Client: My target is the bacterial toxin YdaT domain-containing protein: MEQQIQALKAEVLAWATERGQEYVAIEISRMFFLLNEDIGSVHLHKIEDEEGNADWKSIYNNRQQLFRWLRGDSKASLRNVLALSSAIKAALPAERRARVNGETINYLVSIASKEFAAAISSVLLDDGDMSQRISGAVAALHAIRPHHHRLTTV

The starting nanobody is: QVQLQESGGGLVQAGGSLRLSCAASRSDSILLKTNWYRQPPGMQRELVATILSVYKEKYADSVKGRFTISRDRARNTVYLQMNSLKPEDTGVYYCNANVFNTEEPGSEEYWGQGTQVTVSS

The predicted pose of the binder on its target:
Amino acid sequence: MEQQIQALKAEVLAWATERGQEYVAIEISRMFFLLNEDIGSVHLHKIEDEEGNADWKSIYNNRQQLFRWLRGDSKASLRNVLALSSAIKAALPAERRARVNGETINYLVSIASKEFAAAISSVLLDDGDMSQRISGAVAALHAIRPHHHRLTTV
Amino acid sequence: QVQLQESGGGLVQAGGSLRLSCAASRSDSILLKTNWYRQPPGMQRELVATILSVYKEKYADSVKGRFTISRDRARNTVYLQMNSLKPEDTGVYYCNANVFNTEEPGSEEYWGQGTQVTVSS
């Protein structure tokens, strides 16, 4: 409920610290229109005109609206973030989205599976990437270990 | 200065596949509307595919079903996956994009220098 929205806000703000607020606003706007969410209670400006050219003023306005809501704690701000939650989750990078959804293990397993397949392919084809791909697969598997336990063993 | 860099071209047999990449030189640059053009030998440059800022894709009729344009948000990169390549697909492939740069507000159209694709029969 409110705790889920606070987690969502925290991931978006951290993402913006990493990539910049304009980048985040553009990605959320892209998902907002792709998901046809502009029929709801929250409206964002289209970030491109009919010819597909970038609309800088609209991008700036969307950024200001989004980050006012994300930093705000009013009922209106929380309602607006909730109304955008699907677009925000779709826009988030996969790892951040997995954290918000409580699916970090699922994401790490999917990465390890892809790296394992790539390593196997390199071995079978004897290409020049074999050592690097094996190392990547091992690292991806190790990343899962801290997340696999639900009970502490002593 | 923003520059677009294409990669992934090369020589391939007919029926083969290549994946072209287009990335901005600056990590804080954002590719919005992005196009792939090609210039066959001795001919004018022609549009192959477009991906809009909202992920809508458009294709030239000659490549529909064989080529796929896509965007990787994590790498801020646009790809052109080219499958079932034909000798007619031979040419220099250019990336063209509207690029948003936080240090220079506004968007401008940029071109890459091109990557050669050669499809042999």

Where is the site?

Consultant: It spans target helices bearing Glu22, Tyr23, Ile26, Arg30 and Trp56, and a loop from Lys46 to Ala54. Numbering runs sequentially along each chain, not by an antibody scheme. All structures and outcomes here are predictions, with no measurements behind them.

Client: In the first trial, is binding preserved with p.Ser53Leu + p.Val54Leu + p.Lys56Arg?

Consultant: Preserved and greatly improved, the predictions say. The start has no reliable placement, but now CDR2 settles against the target loop. Binder Leu53 and Leu54 both meet target Ile47 and make backbone hydrogen bonds to Glu48, with which binder Arg56 forms a salt bridge. The larger hydrophobic side chains may anchor CDR2, though no edit can be credited alone. All three carry forward.

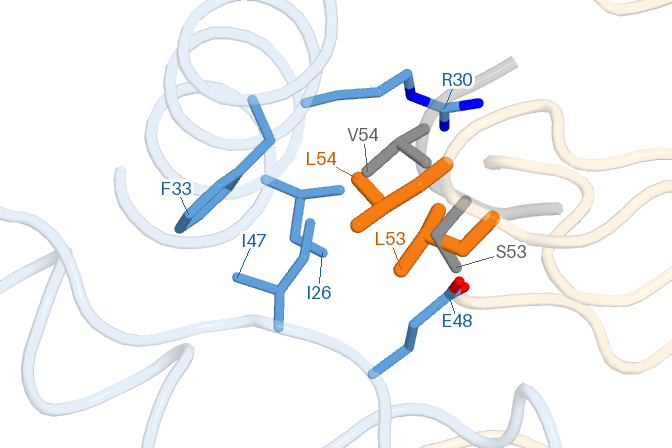
Edits p.Ser53Leu + p.Val54Leu, old side chains gray and new ones orange, with target Arg30, Phe33, Ile47 and Glu48 in blue. Throughout, dashed lines are the polar contacts of just the one model drawn; the text counts only contacts that most of the models share.

Client: Is binding better after p.Leu52Val + p.Gly106Ala, or not?

Consultant: No, it's predicted to be far worse. Binder Val52 still meets target Gly52, and position 106 stays peripheral. The contacts don't explain the drop, and neither edit is kept.

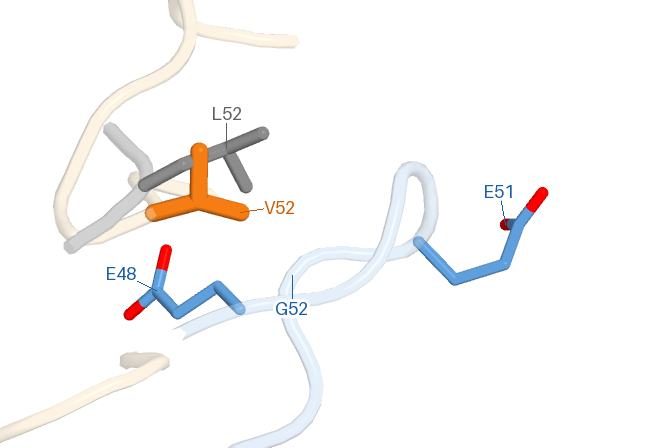
Edit p.Leu52Val beside target Glu48, Glu51 and Gly52.

Client: Is binding diminished with p.Ile30Val + p.Thr102Val?

Consultant: Yes, predicted binding is diminished, so both are dropped. In CDR1, Ile30 lies across target Tyr23, Ile26 and Glu27, while the shorter valine reaches only Tyr23. That lost coverage may matter more than binder position 102, which only grazes the target either way.

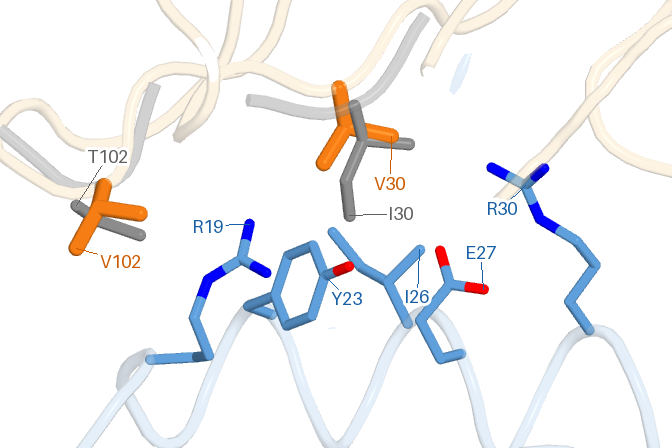
Edits p.Ile30Val + p.Thr102Val with target Arg19, Tyr23, Ile26 and Glu27.

Client: Does p.Phe100Tyr preserve binding?

Consultant: It preserves and improves modelled binding. This CDR3 ring still nestles among target Glu22, Tyr23, Ile26 and Trp56, and its new hydroxyl hydrogen-bonds to Glu22. Adding a polar bond without sacrificing packing plausibly explains the gain. Tyr100 joins the best design so far.

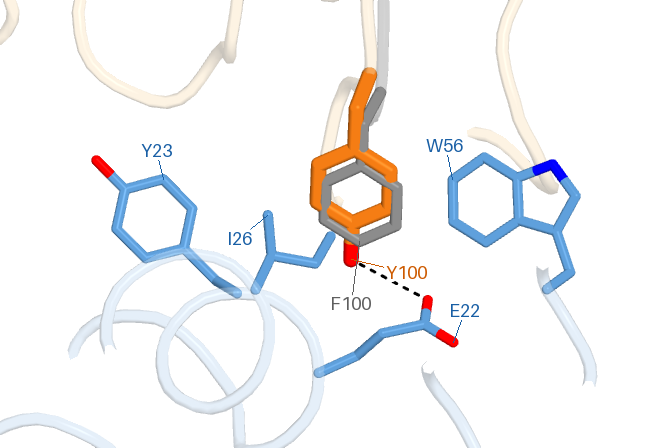
Edit p.Phe100Tyr among target Glu22, Tyr23, Ile26 and Trp56.

Client: Is binding better after p.Ile30Asn + p.Ser107Leu?

Consultant: No, it's computed to be far worse. Binder Asn30 hydrogen-bonds to target Glu27 and Arg30 but gives up packing against Ile26 and Glu27. Binder Leu107 only brushes target Trp56, where serine sat snugly. The new bonds apparently can't repay the lost fit, and both edits are discarded.

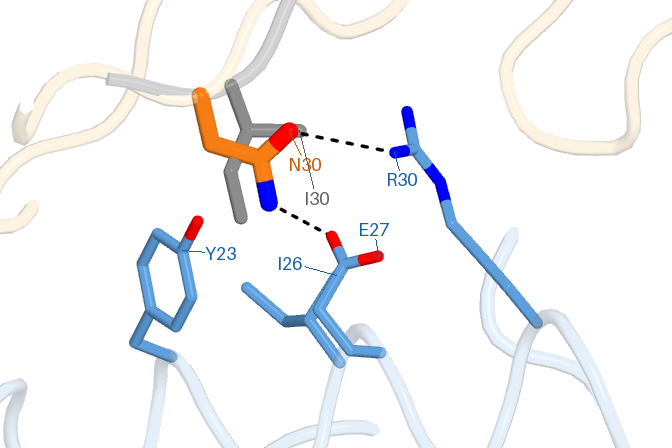
Edit p.Ile30Asn facing target Tyr23, Ile26, Glu27 and Arg30.

Client: Does p.Asp28Lys + p.Leu53Val diminish binding?

Consultant: Yes, sharply, in the prediction. Binder Asp28 rests against target Arg19, whereas lysine, positive like that arginine, finds no lasting partner. Binder Val53 trades packing against target Arg30 for a backbone hydrogen bond and loses the one to Glu48. Either edit could be responsible, and neither stays.

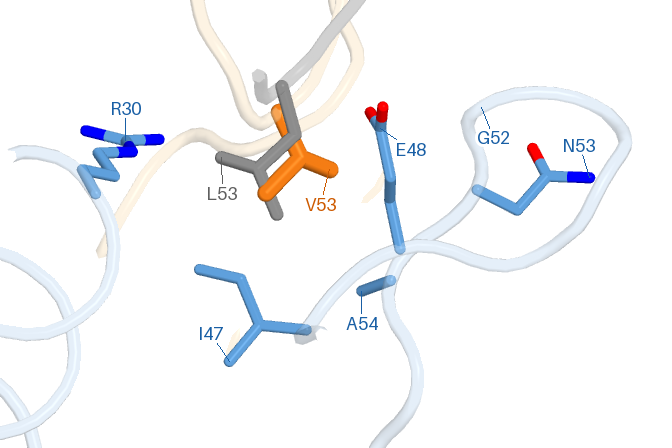
Edit p.Leu53Val near target Arg30, Ile47, Glu48 and Ala54.

Client: Is binding preserved with p.Ser107Asn?

Consultant: No, predicted binding is reduced, so Ser107 remains. Asparagine keeps the contact with target Trp56 and adds a hydrogen bond, but binder Leu53 and Thr102 lose packing against target Arg30 and Tyr23, respectively. A larger residue here may unsettle the fit elsewhere.

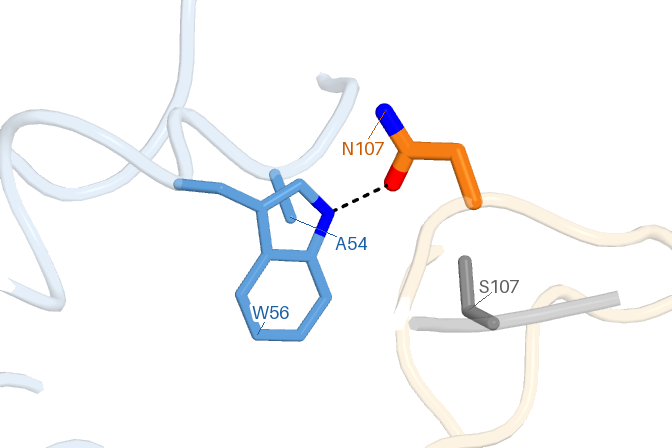
Edit p.Ser107Asn beside target Ala54 and Trp56.

Client: Is p.Leu53Asp + p.Tyr100His better, or not?

Consultant: It's far worse by prediction, with no dependable pose, and is set aside. Aspartate would bring negative charge toward target Ile47 and Glu48, and histidine offers a smaller, more polar ring than tyrosine. Both explanations are inferences from the old contacts.

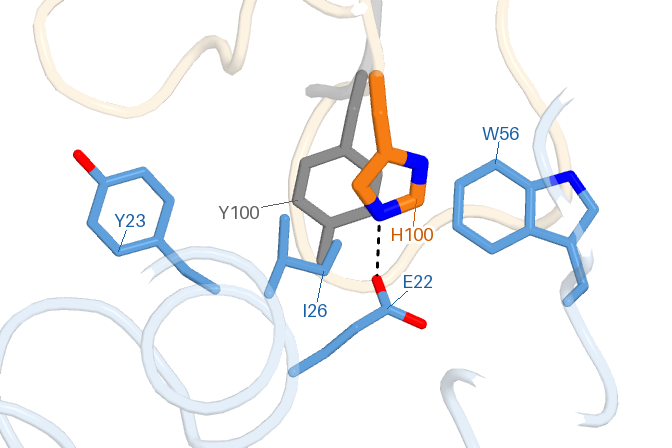
Edit p.Tyr100His with target Glu22, Tyr23, Ile26 and Trp56.

Client: Is binding diminished by p.Tyr55Pro + p.Arg56Ser?

Consultant: Yes, modelled binding falls steeply. Binder Pro55 keeps tyrosine's contact with target Leu34 but not Arg30, and binder Ser56 has no stable partner. Neighbouring Leu54 also loses packing against target Lys46 and Glu48, so proline may distort CDR2. Both edits are dropped.

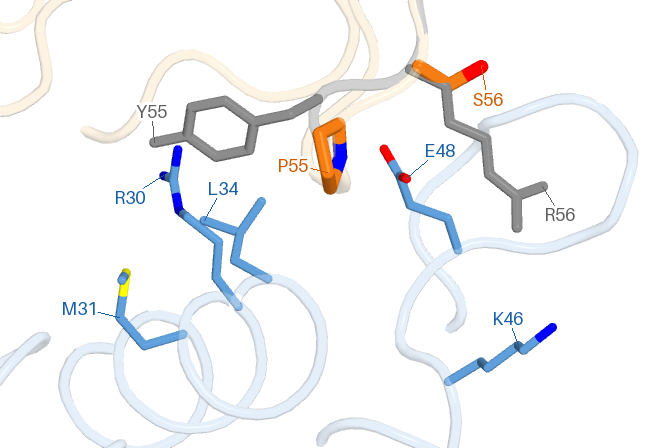
Edits p.Tyr55Pro + p.Arg56Ser near target Arg30, Leu34, Lys46 and Glu48.

Client: Does binding hold up with p.Tyr100Ile?

Consultant: No, it's predicted to be greatly reduced. Isoleucine still touches target Ile26 and Trp56 but loses Tyr23 and Glu22, hydrogen bond included. Hydrophobicity alone seems insufficient without an aromatic ring's reach. Tyrosine stays.

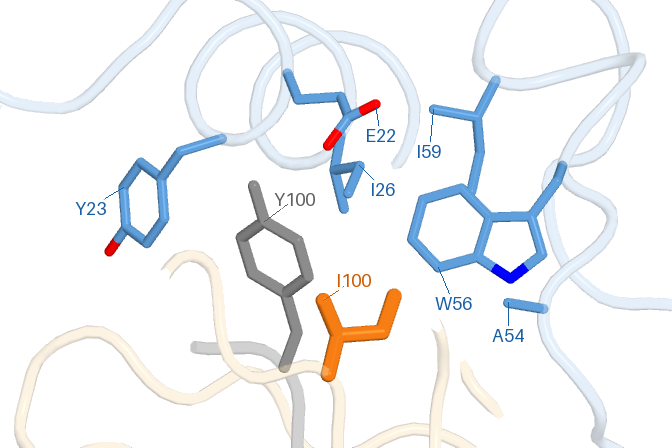
Edit p.Tyr100Ile among target Glu22, Tyr23, Ile26 and Trp56.

Client: Does p.Leu53Ser + p.Tyr100Phe bind better?

Consultant: No, far worse as computed, so neither is retained. Binder Ser53 keeps the backbone bond to target Glu48 but none of leucine's packing, and binder Phe100 cannot hydrogen-bond to target Glu22. These reversions probably weaken both patches at once.

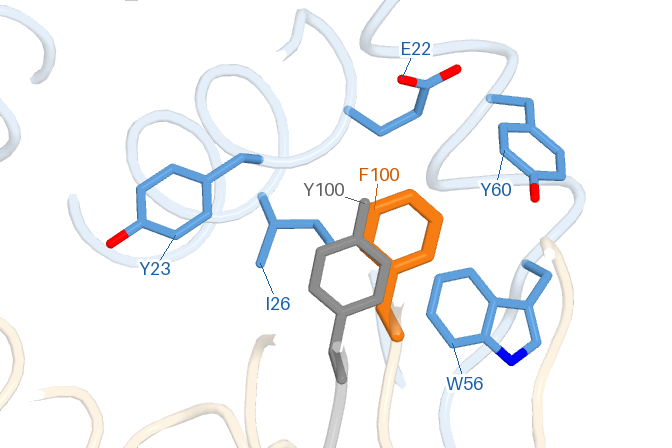
Edit p.Tyr100Phe with target Glu22, Tyr23, Ile26 and Trp56.

Client: Is binding diminished with p.Leu53Val + p.Leu54Tyr + p.Tyr55Arg?

Consultant: Yes, severely, and the prediction yields no trustworthy pose. Binder Leu54 normally fits between target Arg30, Phe33 and the loop, where tyrosine may be too bulky. Binder Arg55 might also repel target Arg30. The causes can't be separated, and all three are dropped.

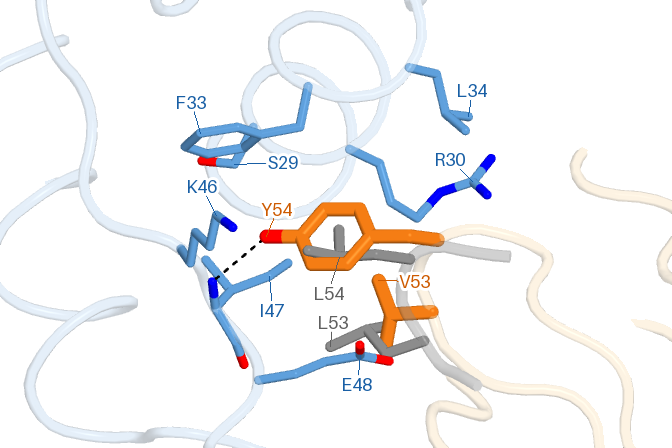
Edits p.Leu53Val + p.Leu54Tyr near target Arg30, Phe33, Ile47 and Glu48.

Client: Is binding preserved with p.Leu32Phe + p.Tyr100Phe?

Consultant: Yes, essentially preserved in the model. Binder position 32 exchanges target Trp56 for Ile26, Glu48 and Ala54, while binder Phe100 lacks the bond to target Glu22. The new packing may offset that loss. The best design so far stands.

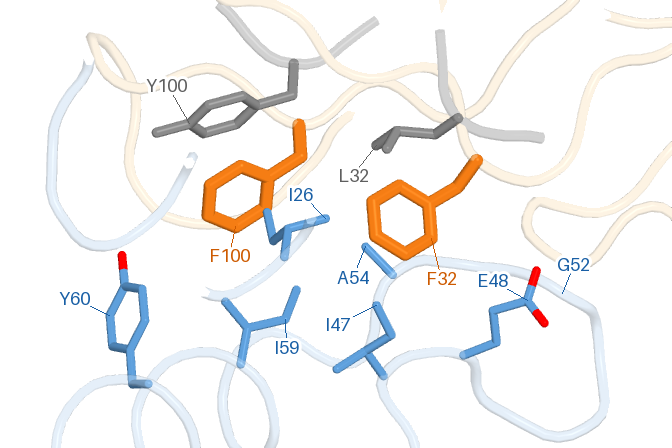
Edits p.Leu32Phe + p.Tyr100Phe with target Ile26, Glu48 and Ala54.

Client: Is binding better after p.Leu52Asn + p.Leu53Ala + p.Thr102Trp?

Consultant: No, it's expected to be much worse. Binder Asn52 gains a hydrogen bond to target Glu48, but binder Ala53 and Leu54 lose their backbone bonds to it. Alanine also forfeits leucine's packing, and binder position 102 loses target Tyr23. The losses seem to dominate, and none of the edits is kept.

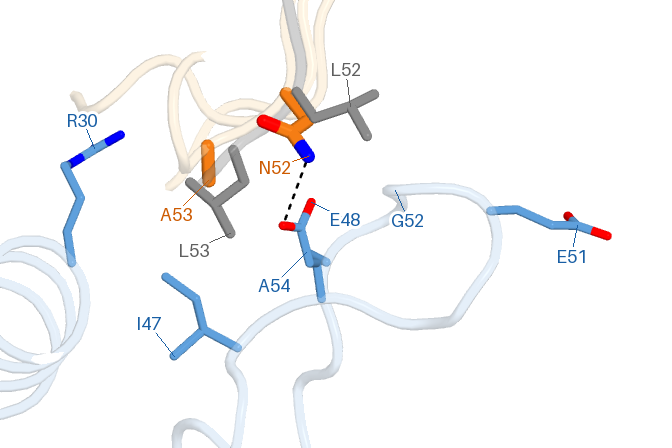
Edits p.Leu52Asn + p.Leu53Ala beside target Arg30, Ile47, Glu48 and Gly52.

Client: Does p.Ser29Val + p.Leu52Ser diminish binding?

Consultant: No, predicted binding is enhanced. Binder Ser52 keeps the contact with target Gly52 and adds a hydrogen bond to Glu48, which regains its salt bridge with binder Arg56. Binder position 29 only skims target Tyr23 before and after. A small hydroxyl plausibly suits the acidic loop, but neither edit is isolated. Both carry forward.

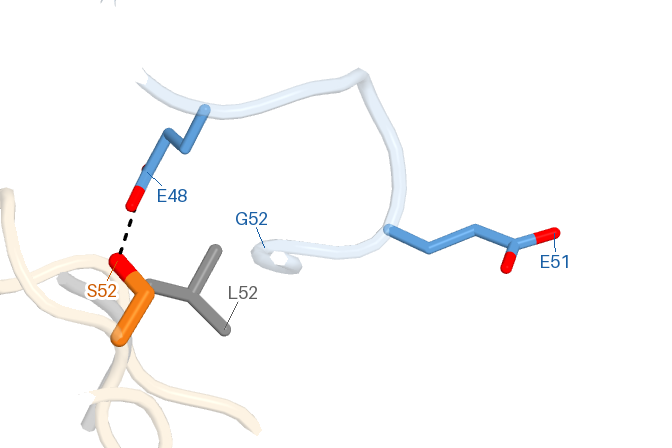
Edit p.Leu52Ser beside target Glu48, Glu51 and Gly52.

Client: Is binding preserved with p.Ser27Glu + p.Ser52Thr + p.Tyr100Phe?

Consultant: Yes, computed binding is about the same. Binder Thr52 bonds to target Glu48 as serine does. A new backbone bond from binder Glu27 to target Arg19 may help offset the lost bond to target Glu22. The best design so far is unchanged.

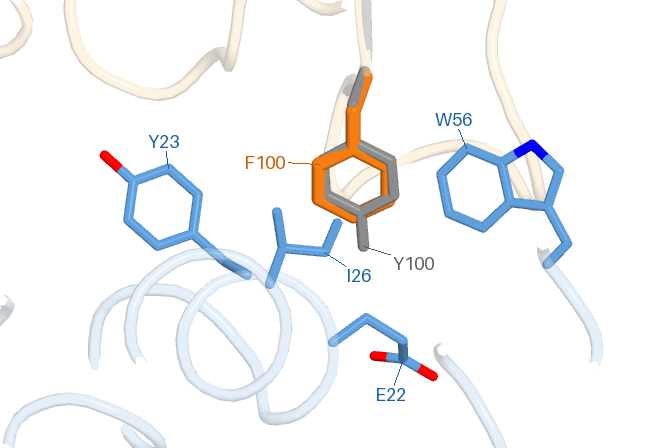
Edit p.Tyr100Phe among target Glu22, Tyr23, Ile26 and Trp56.

Client: Is binding better after p.Ser52Ile + p.Leu53Lys + p.Gly106Leu, or not?

Consultant: It's predicted to be far worse, with no convincing placement, so these are discarded. Isoleucine removes the hydroxyl that engages target Glu48, and lysine would put positive charge near target Arg30, though either cause is conjecture.

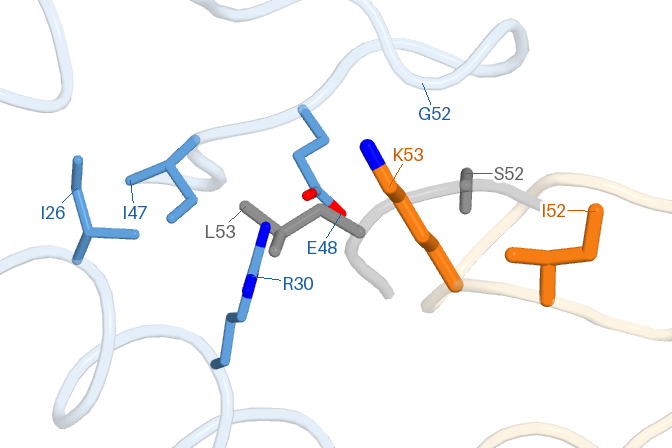
Edits p.Ser52Ile + p.Leu53Lys near target Arg30, Ile47 and Glu48.

Client: Which design is best overall?

Consultant: The one carrying p.Ser29Val + p.Leu52Ser + p.Ser53Leu + p.Val54Leu + p.Lys56Arg + p.Phe100Tyr, with a confidently modelled interface and far better predicted binding than the start: QVQLQESGGGLVQAGGSLRLSCAASRSDVILLKTNWYRQPPGMQRELVATISLLYREKYADSVKGRFTISRDRARNTVYLQMNSLKPEDTGVYYCNANVYNTEEPGSEEYWGQGTQVTVSS

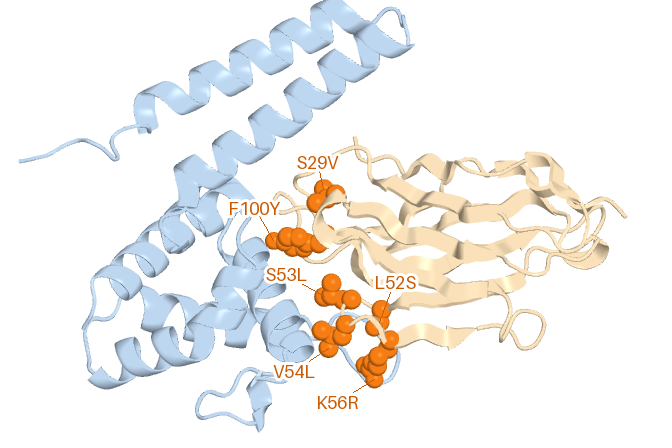
The final complex, target pale blue and binder pale orange, with side chains that differ from the start as orange spheres.

Client: What does this target want from a binder?

Consultant: The predictions favor leucines at binder positions 53 and 54, against target Arg30 and Ile47, flanked by a small hydroxyl at 52 and arginine at 56 to engage target Glu48. Binder position 100 wants an aromatic ring, preferably tyrosine, though phenylalanine is tolerated alongside some other edits. Binder Ile30 covers the target helix around Tyr23 and Ile26. Framework Arg73, never edited, adds a salt bridge to target Glu27.

They disfavor isoleucine at binder position 100, asparagine at 107, and combinations that shrink or charge Leu53, or replace Ile30 or Tyr55. Extra hydrogen bonds appear to help when the surrounding packing largely survives.